The target is a DUF721 domain-containing protein from the Parcubacteria group.

Target sequence: MGFSPIKYTLNRNIQSSGLQNQVDGARVIEIFALILKEVLGEEFNEKAKALYLKNRILTISVISSVTGQEIKLREVKIVEAINRKMEANLVERLRFLA

Starting binder sequence: SNYSREIKVANQAIAQAFGEDDEDAKLLAPIFDFFNGGFGGVTAKKALKSVKKAKKKAKKKKTKEAREALPDFDFLEEELEELIA

Computed backbone of the complex, before any changes:
Amino acid sequence: MGFSPIKYTLNRNIQSSGLQNQVDGARVIEIFALILKEVLGEEFNEKAKALYLKNRILTISVISSVTGQEIKLREVKIVEAINRKMEANLVERLRFLA
Amino acid sequence: SNYSREIKVANQAIAQAFGEDDEDAKLLAPIFDFFNGGFGGVTAKKALKSVKKAKKKAKKKKTKEAREALPDFDFLEEELEELIA
């Protein structure tokens, strides 16, 4: 084979015009876990996980619709905190998938 | 680690190949739940099946994002096959 997994990933990521967006999306997913803990408490990190960011919509997997409702009540605060931490207006809204 | 980061970047890349509707999100969710520590007890075999289904659907799309994501699908498929073996 003419390439390795590491070389493939480096070449793909470096040469793509979307590389920064993909890196930013991965960081937003990590930051969501931190913000969720700060806003709603650490127990929510066992109940909700960010999946991916697309078109400024962050898709969240939740264990129940009740969890989704609880996060939605704080959506503006969570979105603002994520964007502040990223120093960019990357997220417009949350989307819940149960 | 770089391994975990590479997987997260690949997951973001394949997400760009799909729309925002619930059907596409549910197709991708097992992949992301497996790699990100999701809630449904998703196995590597279920995640691999989802990667293969998503890749097939992405190949039918004619968009730049779908074409550019094909190597990312291959990467995720190989990682899952190694875990299953």

All structures and effects here are computer predictions, and none has been confirmed by experiment.

Trial 1 puts aspartate in place of Glu20, in the loop after the binder's first helix. Predicted binding is unchanged. The shorter acid gives up a hydrogen bond and packing with target Asn55 but keeps its backbone hydrogen bond to target Arg95, so the Asn55 contact seems dispensable. The starting design remains the parent sequence.

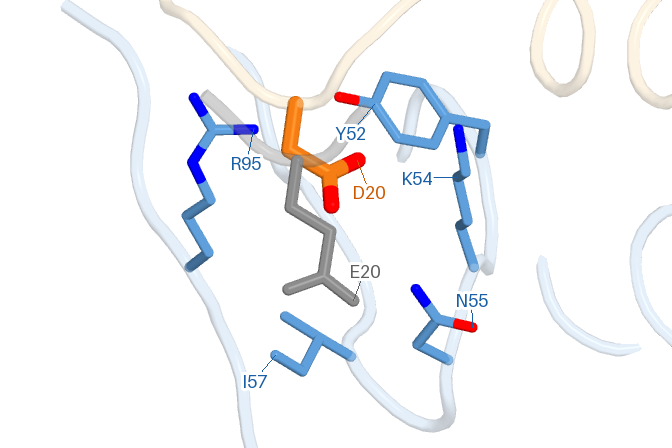
Aspartate in place of binder Glu20 near target Asn55 and Arg95, with the old side chain in gray, the new one in orange and target residues in blue. Here and below, any dashes link polar atoms that lie close in one sampled model; the discussion ignores those that don't recur across predictions.

Trial 2 has methionine in place of Asn11 and asparagine in place of Gln12, both in the first helix. It scores level with the parent. Position 11 has no lasting target contact either way. Asn12 still rests against target Gln22 but loses Gly25, Tyr52 and the hydrogen bond to the Leu53 backbone. New backbone bonds from binder Gly19 may compensate. Neither replacement is kept.

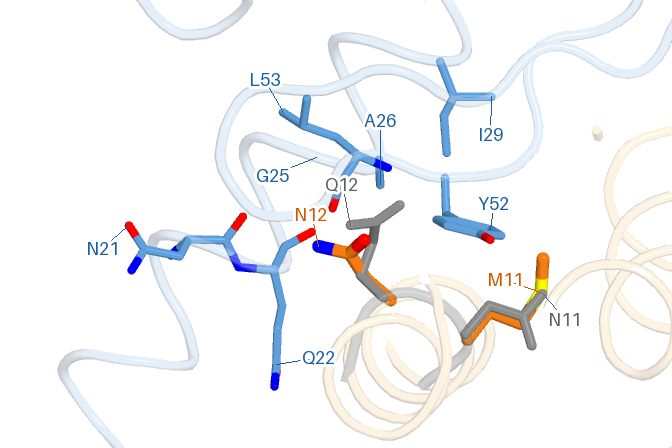
Methionine at binder position 11 and asparagine at 12, with target Gln22, Gly25, Tyr52 and Leu53.

Trial 3 places aspartate in place of Glu6, in the first helix, and asparagine in place of loop residue Asp21. Predicted affinity holds steady. Asp6 picks up packing with target Tyr8, while position 21 loses its backbone hydrogen bond to target Arg95, perhaps an even trade. The parent stays.

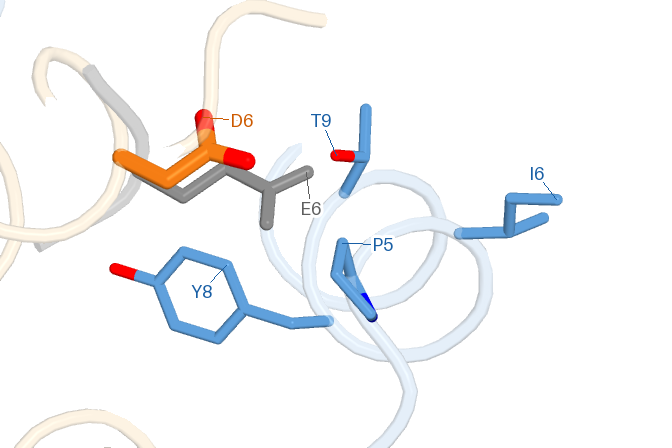
Aspartate in place of binder Glu6, near target Pro5 and Tyr8.

In trial 4, the first helix takes threonine in place of Ala13 and tyrosine in place of Ala17. Predicted binding is about the same. Thr13 lies against target Gln22 as alanine did, and the tyrosine finds no steady partner. The helix gains contact with target Pro5 and Tyr8, while binder Gln16 loses its hydrogen bonds to target Leu53 and Lys54. The pair is dropped.

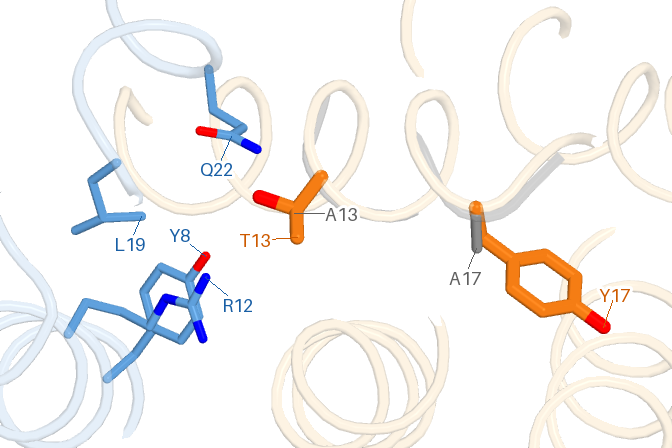
Threonine at binder position 13 and tyrosine at 17, with target Arg12, Leu19 and Gln22.

Trial 5 introduces tyrosine in place of Lys8, in the first helix, and tryptophan in place of Lys26, in the second. It scores below the parent and is discarded. In the parent, Lys8 lies against target Ala26 and forms a salt bridge with Glu30, while Lys26 leans on target Leu97. The variant cannot be placed reliably, so the lost charge pair and the added bulk are only possible causes.

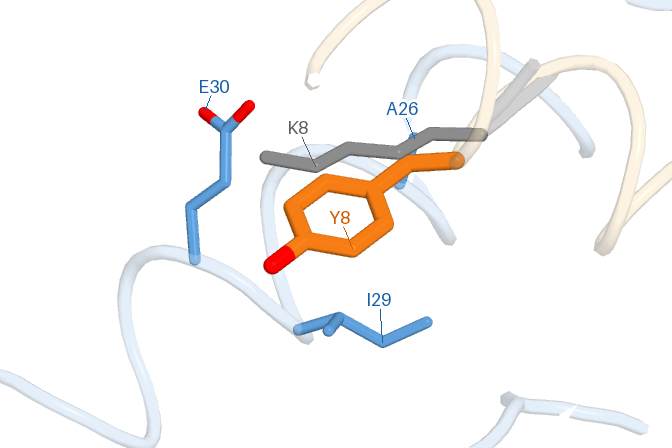
Tyrosine in place of binder Lys8, with target Ala26, Ile29 and Glu30.

Trial 6 alters the second helix, with isoleucine in place of Ala25 and glycine in place of Phe32. Predicted affinity hardly moves. Ile25 extends alanine's contact with target Leu97 to Arg95, while glycine gives up nearly all of the ring's packing on target Leu51 and Tyr52. Binder Asn36 gains a hydrogen bond to the Leu51 backbone, which may offset the loss. The parent is retained.

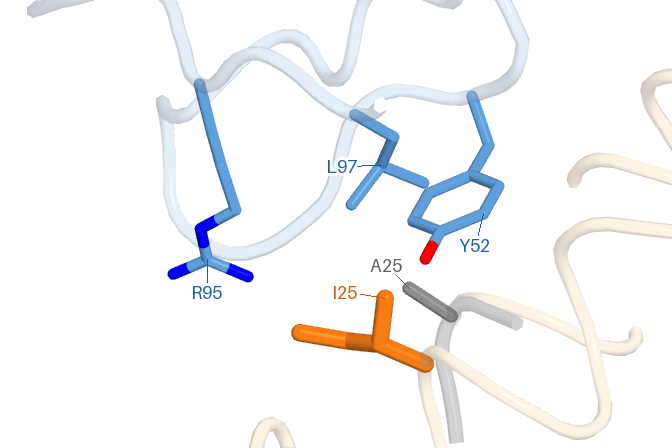
Isoleucine in place of binder Ala25, with target Arg95 and Leu97.

Trial 7 combines arginine in place of Glu20 with isoleucine in place of Ala29, in the second helix. Predicted binding is reduced, and both are rejected. Ala29 only grazed target Leu51 and Leu97, whereas Glu20 sat by target Asn55 and Arg95. A positive charge there could be repelled, but the variant's placement is too uncertain to tell.

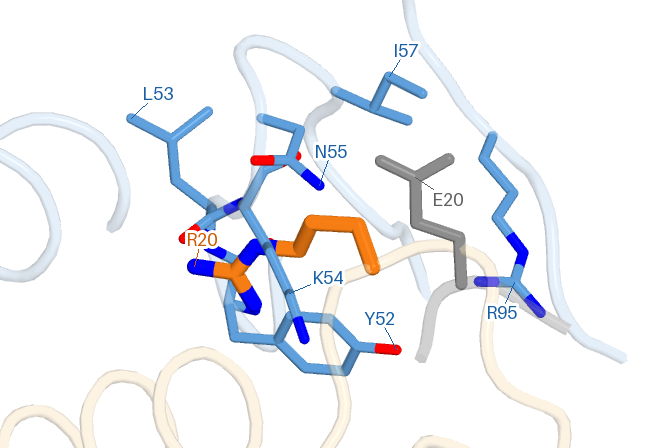
Arginine in place of binder Glu20, overlaid on the parent's pose, with target Lys54, Asn55 and Arg95.

Trial 8 uses methionine in place of Gln16, in the first helix, and valine in place of Phe32. The variant scores alongside the parent. Position 16 loses its hydrogen bonds to target Leu53 and Lys54, and Val32 reaches target Leu51 but not Tyr52. The binder shifts, and its Glu20 and Asp21 form backbone bonds with target Lys54, so the tie may reflect a different fit. Nothing is carried forward.

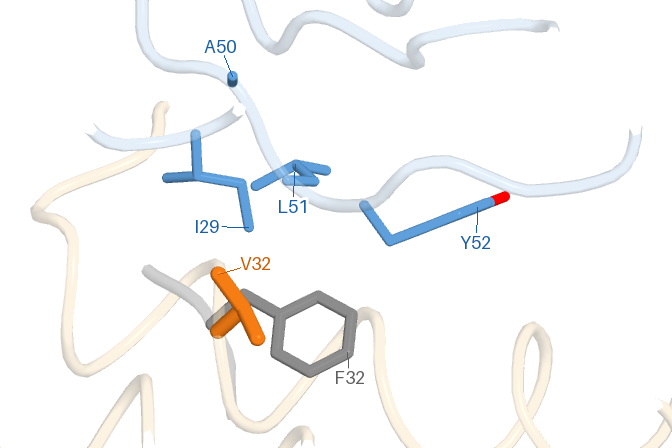
Valine in place of binder Phe32, with target Leu51 and Tyr52.

Trial 9 sets histidine in place of Ala13 and asparagine in place of Gln16. Predicted affinity falls, and the parent stands. No dependable arrangement emerges for the complex. Histidine may fit poorly against target Gln22, or asparagine may be too short to reach the target's Leu53 backbone, but the two effects cannot be separated.

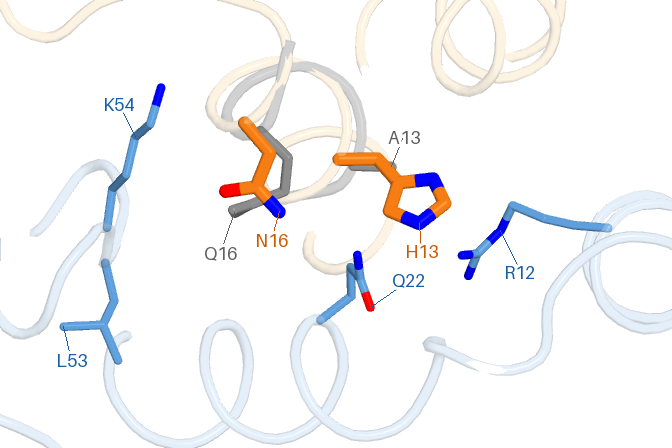
Histidine at binder position 13 and asparagine at 16, with target Gln22, Leu53 and Lys54.

Trial 10 pairs asparagine in place of Gln12 with glutamate in place of Ala25. Predicted binding is improved. This time Asn12 keeps the packing on target Gly25 and Tyr52 and the hydrogen bond to the Leu53 backbone. Glu25 exchanges contact with target Leu97 for a salt bridge to Arg95, while binder Glu20 and Asp21 lose their backbone bonds to that arginine. The new charge pair is a plausible source of the gain, though neither replacement is tested alone. This variant becomes the parent sequence.

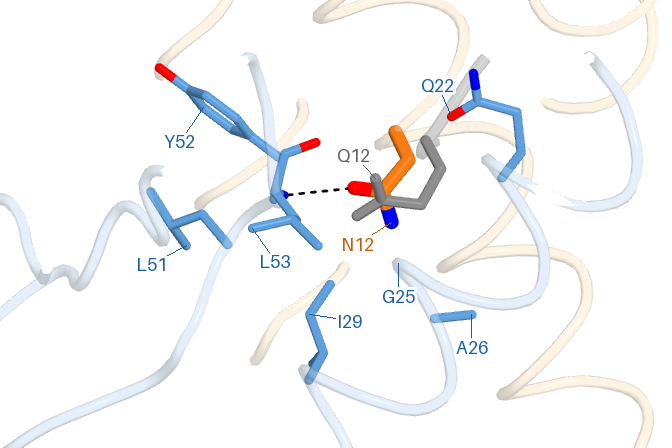
Asparagine in place of binder Gln12, with target Gly25, Tyr52 and Leu53.

Trial 11 has glutamate in place of Phe32 and leucine in place of Phe39, in the loop after the second helix. It scores far below the parent and is discarded. Phe39 had nestled against the target's Glu46 to Lys49 and Ser61 to Ile63 stretches, and the variant has no trustworthy pose. Smaller residues at 32 were tolerated earlier, so the likely causes are the missing ring at 39, a charge beside target Leu51, or both.

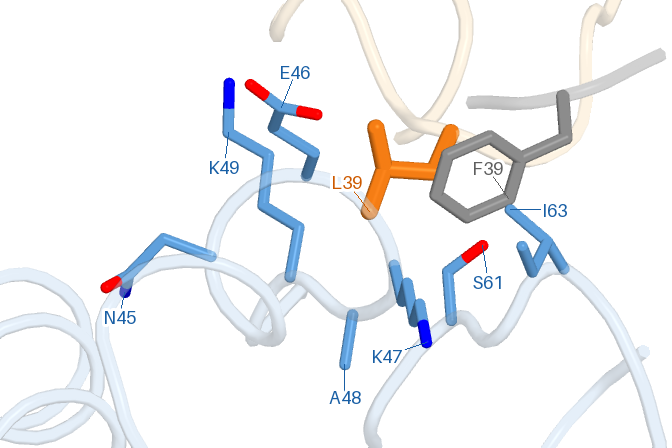
Leucine in place of binder Phe39, with target Lys47, Lys49, Ser61 and Ile63.

Trial 12 puts arginine in place of Glu20 and methionine in place of Glu68, in the fourth helix. The pair is predicted to diminish binding and is dropped. Both glutamates were marginal to the interface, and Met68 only brushes target Arg12 and Gln15. Arg20, however, sits near the like charge of target Arg95. Repulsion would fit trial 7 too, although each trial includes a second replacement.

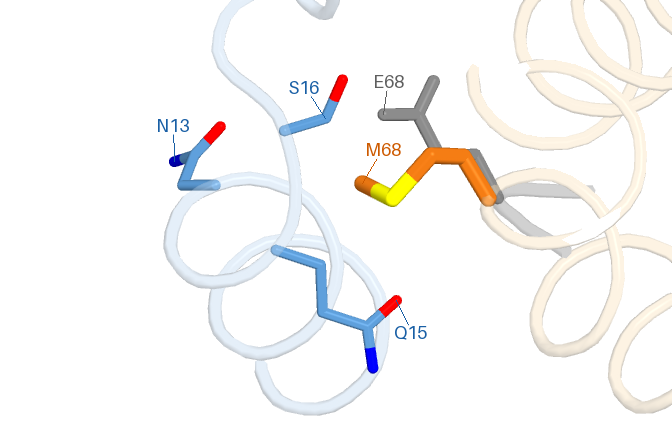
Methionine in place of binder Glu68, with target Asn13, Gln15 and Ser16.

Trial 13 brings methionine in place of Lys8 and leucine in place of Val9. Predicted affinity falls sharply, so the parent stays. In the parent, Lys8 lies along target Ala26, Ile29 and Glu30, and Val9 meets Gln22 and Val23 on the same target helix. The variant's position is unresolved, but losing a charge and enlarging its neighbor could disrupt this helix pairing.

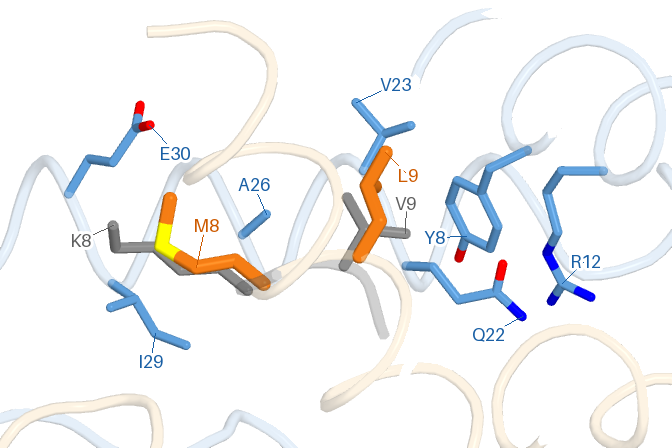
Methionine at binder position 8 and leucine at 9, with target Gln22, Val23, Ala26 and Glu30.

Trial 14 has arginine in place of Glu6 and leucine in place of Glu79, in the fourth helix. Predicted binding is unchanged. Position 6 leaves target Tyr8, position 79 loses its packing and hydrogen bond with target Phe3, and binder Asp72 parts from target Tyr8 and Arg12. These contacts with the target's N-terminal stretch appear to count for little. Neither replacement is adopted.

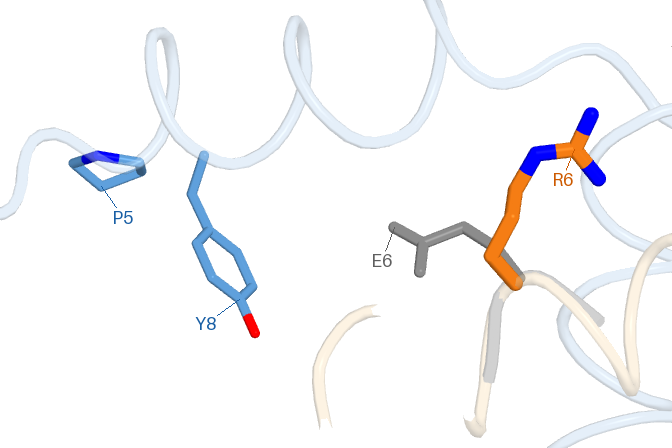
Arginine in place of binder Glu6, with target Pro5 and Tyr8.

Trial 15 makes a single replacement, alanine in place of Lys8. It scores below the parent and is not kept. Alanine still touches target Ala26 but cannot reach Ile29 or Glu30. Since the longer tyrosine and methionine also appeared in lower-scoring variants, lysine's value may lie in combining reach with a positive charge near Glu30.

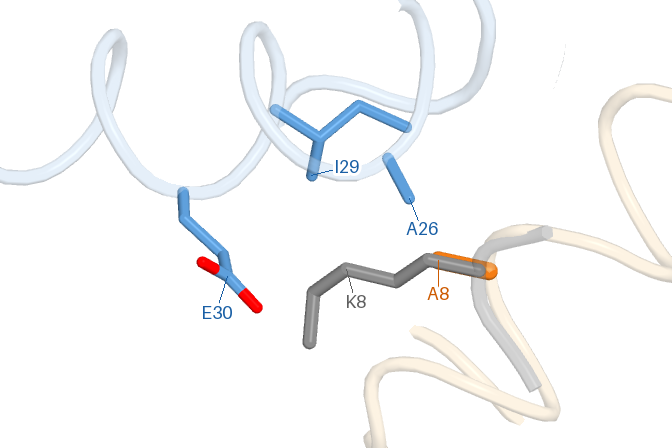
Alanine in place of binder Lys8, with target Ala26, Ile29 and Glu30.

Trial 16 tests phenylalanine in place of Val9. Predicted binding is reduced, and valine stays. The ring keeps target Gln22 and Val23 and adds Tyr8, Arg12 and Leu19, but binder Arg5, Ala13 and Gln16 lose contacts with target Arg27, Gln22 and Lys54, respectively. Extra bulk may unsettle the rest of the helix, which would also fit the leucine in trial 13.

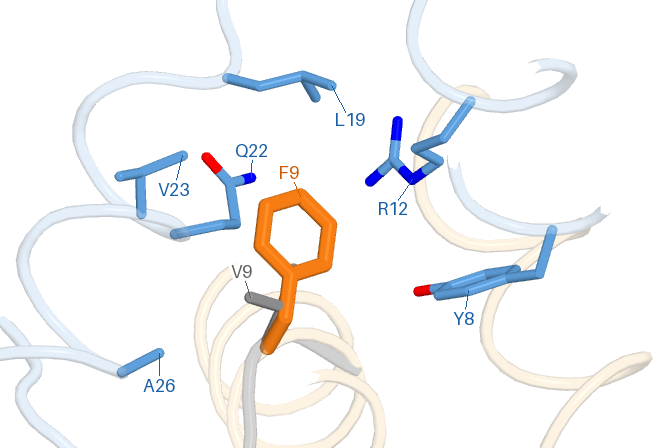
Phenylalanine in place of binder Val9, with target Tyr8, Leu19, Gln22 and Val23.

Trial 17 places glutamine in place of Asn36, in the second helix. Predicted affinity rises substantially. Asparagine only skimmed the target strand from Lys49 to Leu51, whereas glutamine packs against Leu51 and hydrogen-bonds to its backbone. The extra methylene probably brings the amide within comfortable reach of the strand. Binder Arg5 also gains contact with target Glu30. This becomes the parent sequence.

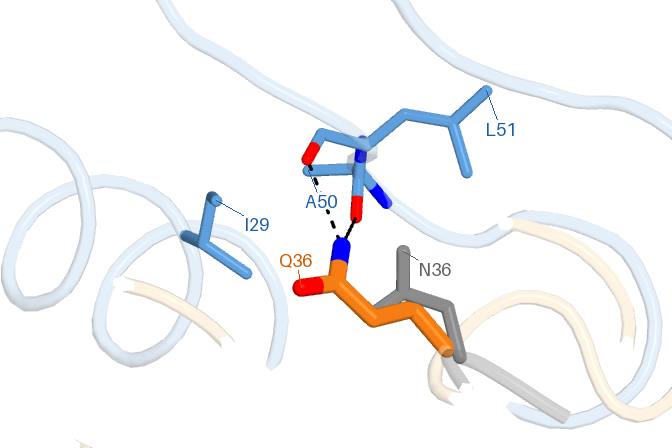
Glutamine in place of binder Asn36, with target Ala50 and Leu51.

Trial 18 combines isoleucine in place of Ala13 with leucine in place of Phe73, in the fourth helix. The variant scores below the parent and is set aside. The binder adopts a different pose, in which position 13 no longer rests on target Gln22. Position 73 has no steady target contact in either form, so any effect there is presumably indirect, perhaps through the binder's fold.

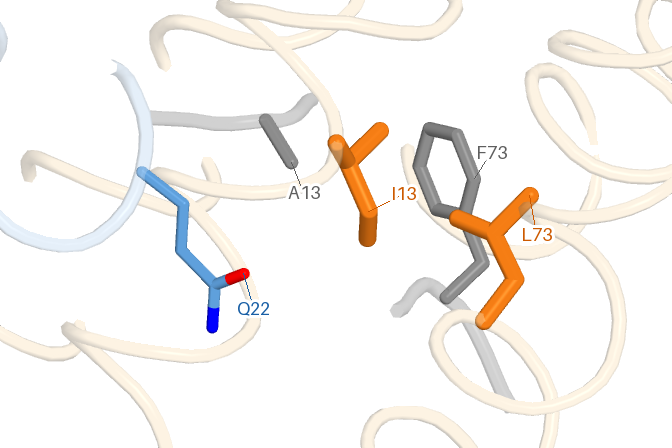
Isoleucine at binder position 13 and leucine at 73, with target Gln22.

Trial 19 combines methionine in place of Asn11 with isoleucine in place of Ala13. The pair is predicted to boost binding and is kept. Ile13 now retains target Gln22 and reaches Arg12 and Ile14, while binder Glu6 gains a salt bridge to target Arg12. Asn11 only grazed target Leu51 and Tyr52, and Met11 has no lasting contact, though it may favor the helix. Given trial 18, isoleucine's effect seems to depend on the accompanying replacement.

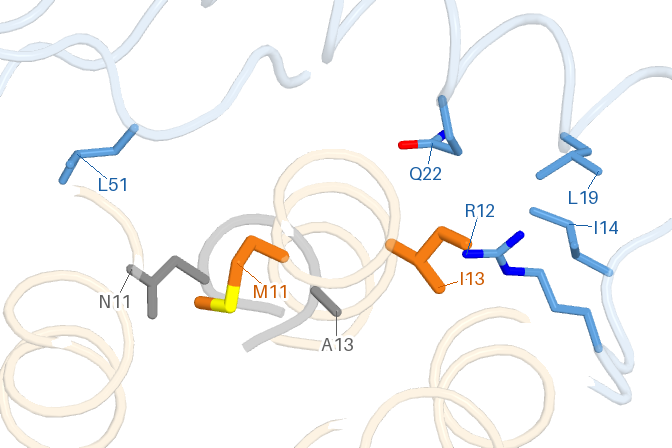
Methionine at binder position 11 and isoleucine at 13, with target Arg12, Ile14 and Gln22.

The best design overall comes from trial 19 and carries Met11, Asn12, Ile13, Glu25 and Gln36. It scores far above the starting design, with a confidently predicted interface.

Final binder sequence: SNYSREIKVAMNIIAQAFGEDDEDEKLLAPIFDFFQGGFGGVTAKKALKSVKKAKKKAKKKKTKEAREALPDFDFLEEELEELIA

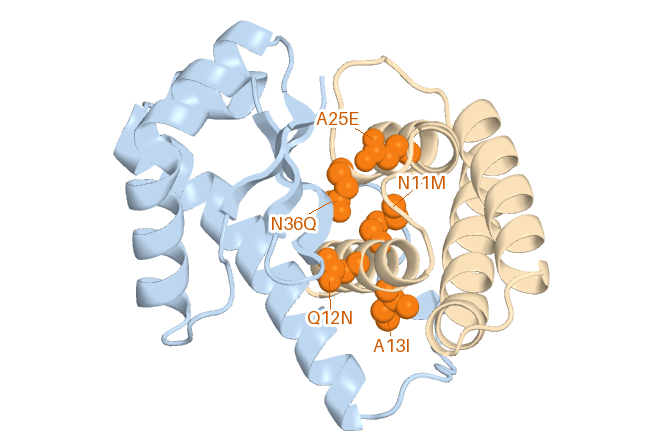
The final complex, with the target in pale blue, the binder in pale orange and the side chains that differ from the start as orange spheres.

The predictions favor a binder that grips both the target's Gln22 to Glu30 helix and its strand around Leu51 to Leu53. Against the helix, they favor a long, positive side chain at binder position 8 and a compact hydrophobic one at 9. Isoleucine at 13 can extend this surface, at least alongside Met11. Along the strand, they favor amides that reach the target backbone: Asn12 and Gln16 at Leu53, and above all Gln36 at Leu51, the clearest gain from a single replacement.

Target Arg95 appears to suit acidic partners at binder positions 20 and 25. Phe39 is best left aromatic against its broad patch, although it was never changed alone, while position 32 tolerated smaller uncharged residues in paired replacements. The predictions argue against shortening Lys8 or enlarging Val9 and, less directly, against arginine at 20 or combining an acid at 32 with leucine at 39.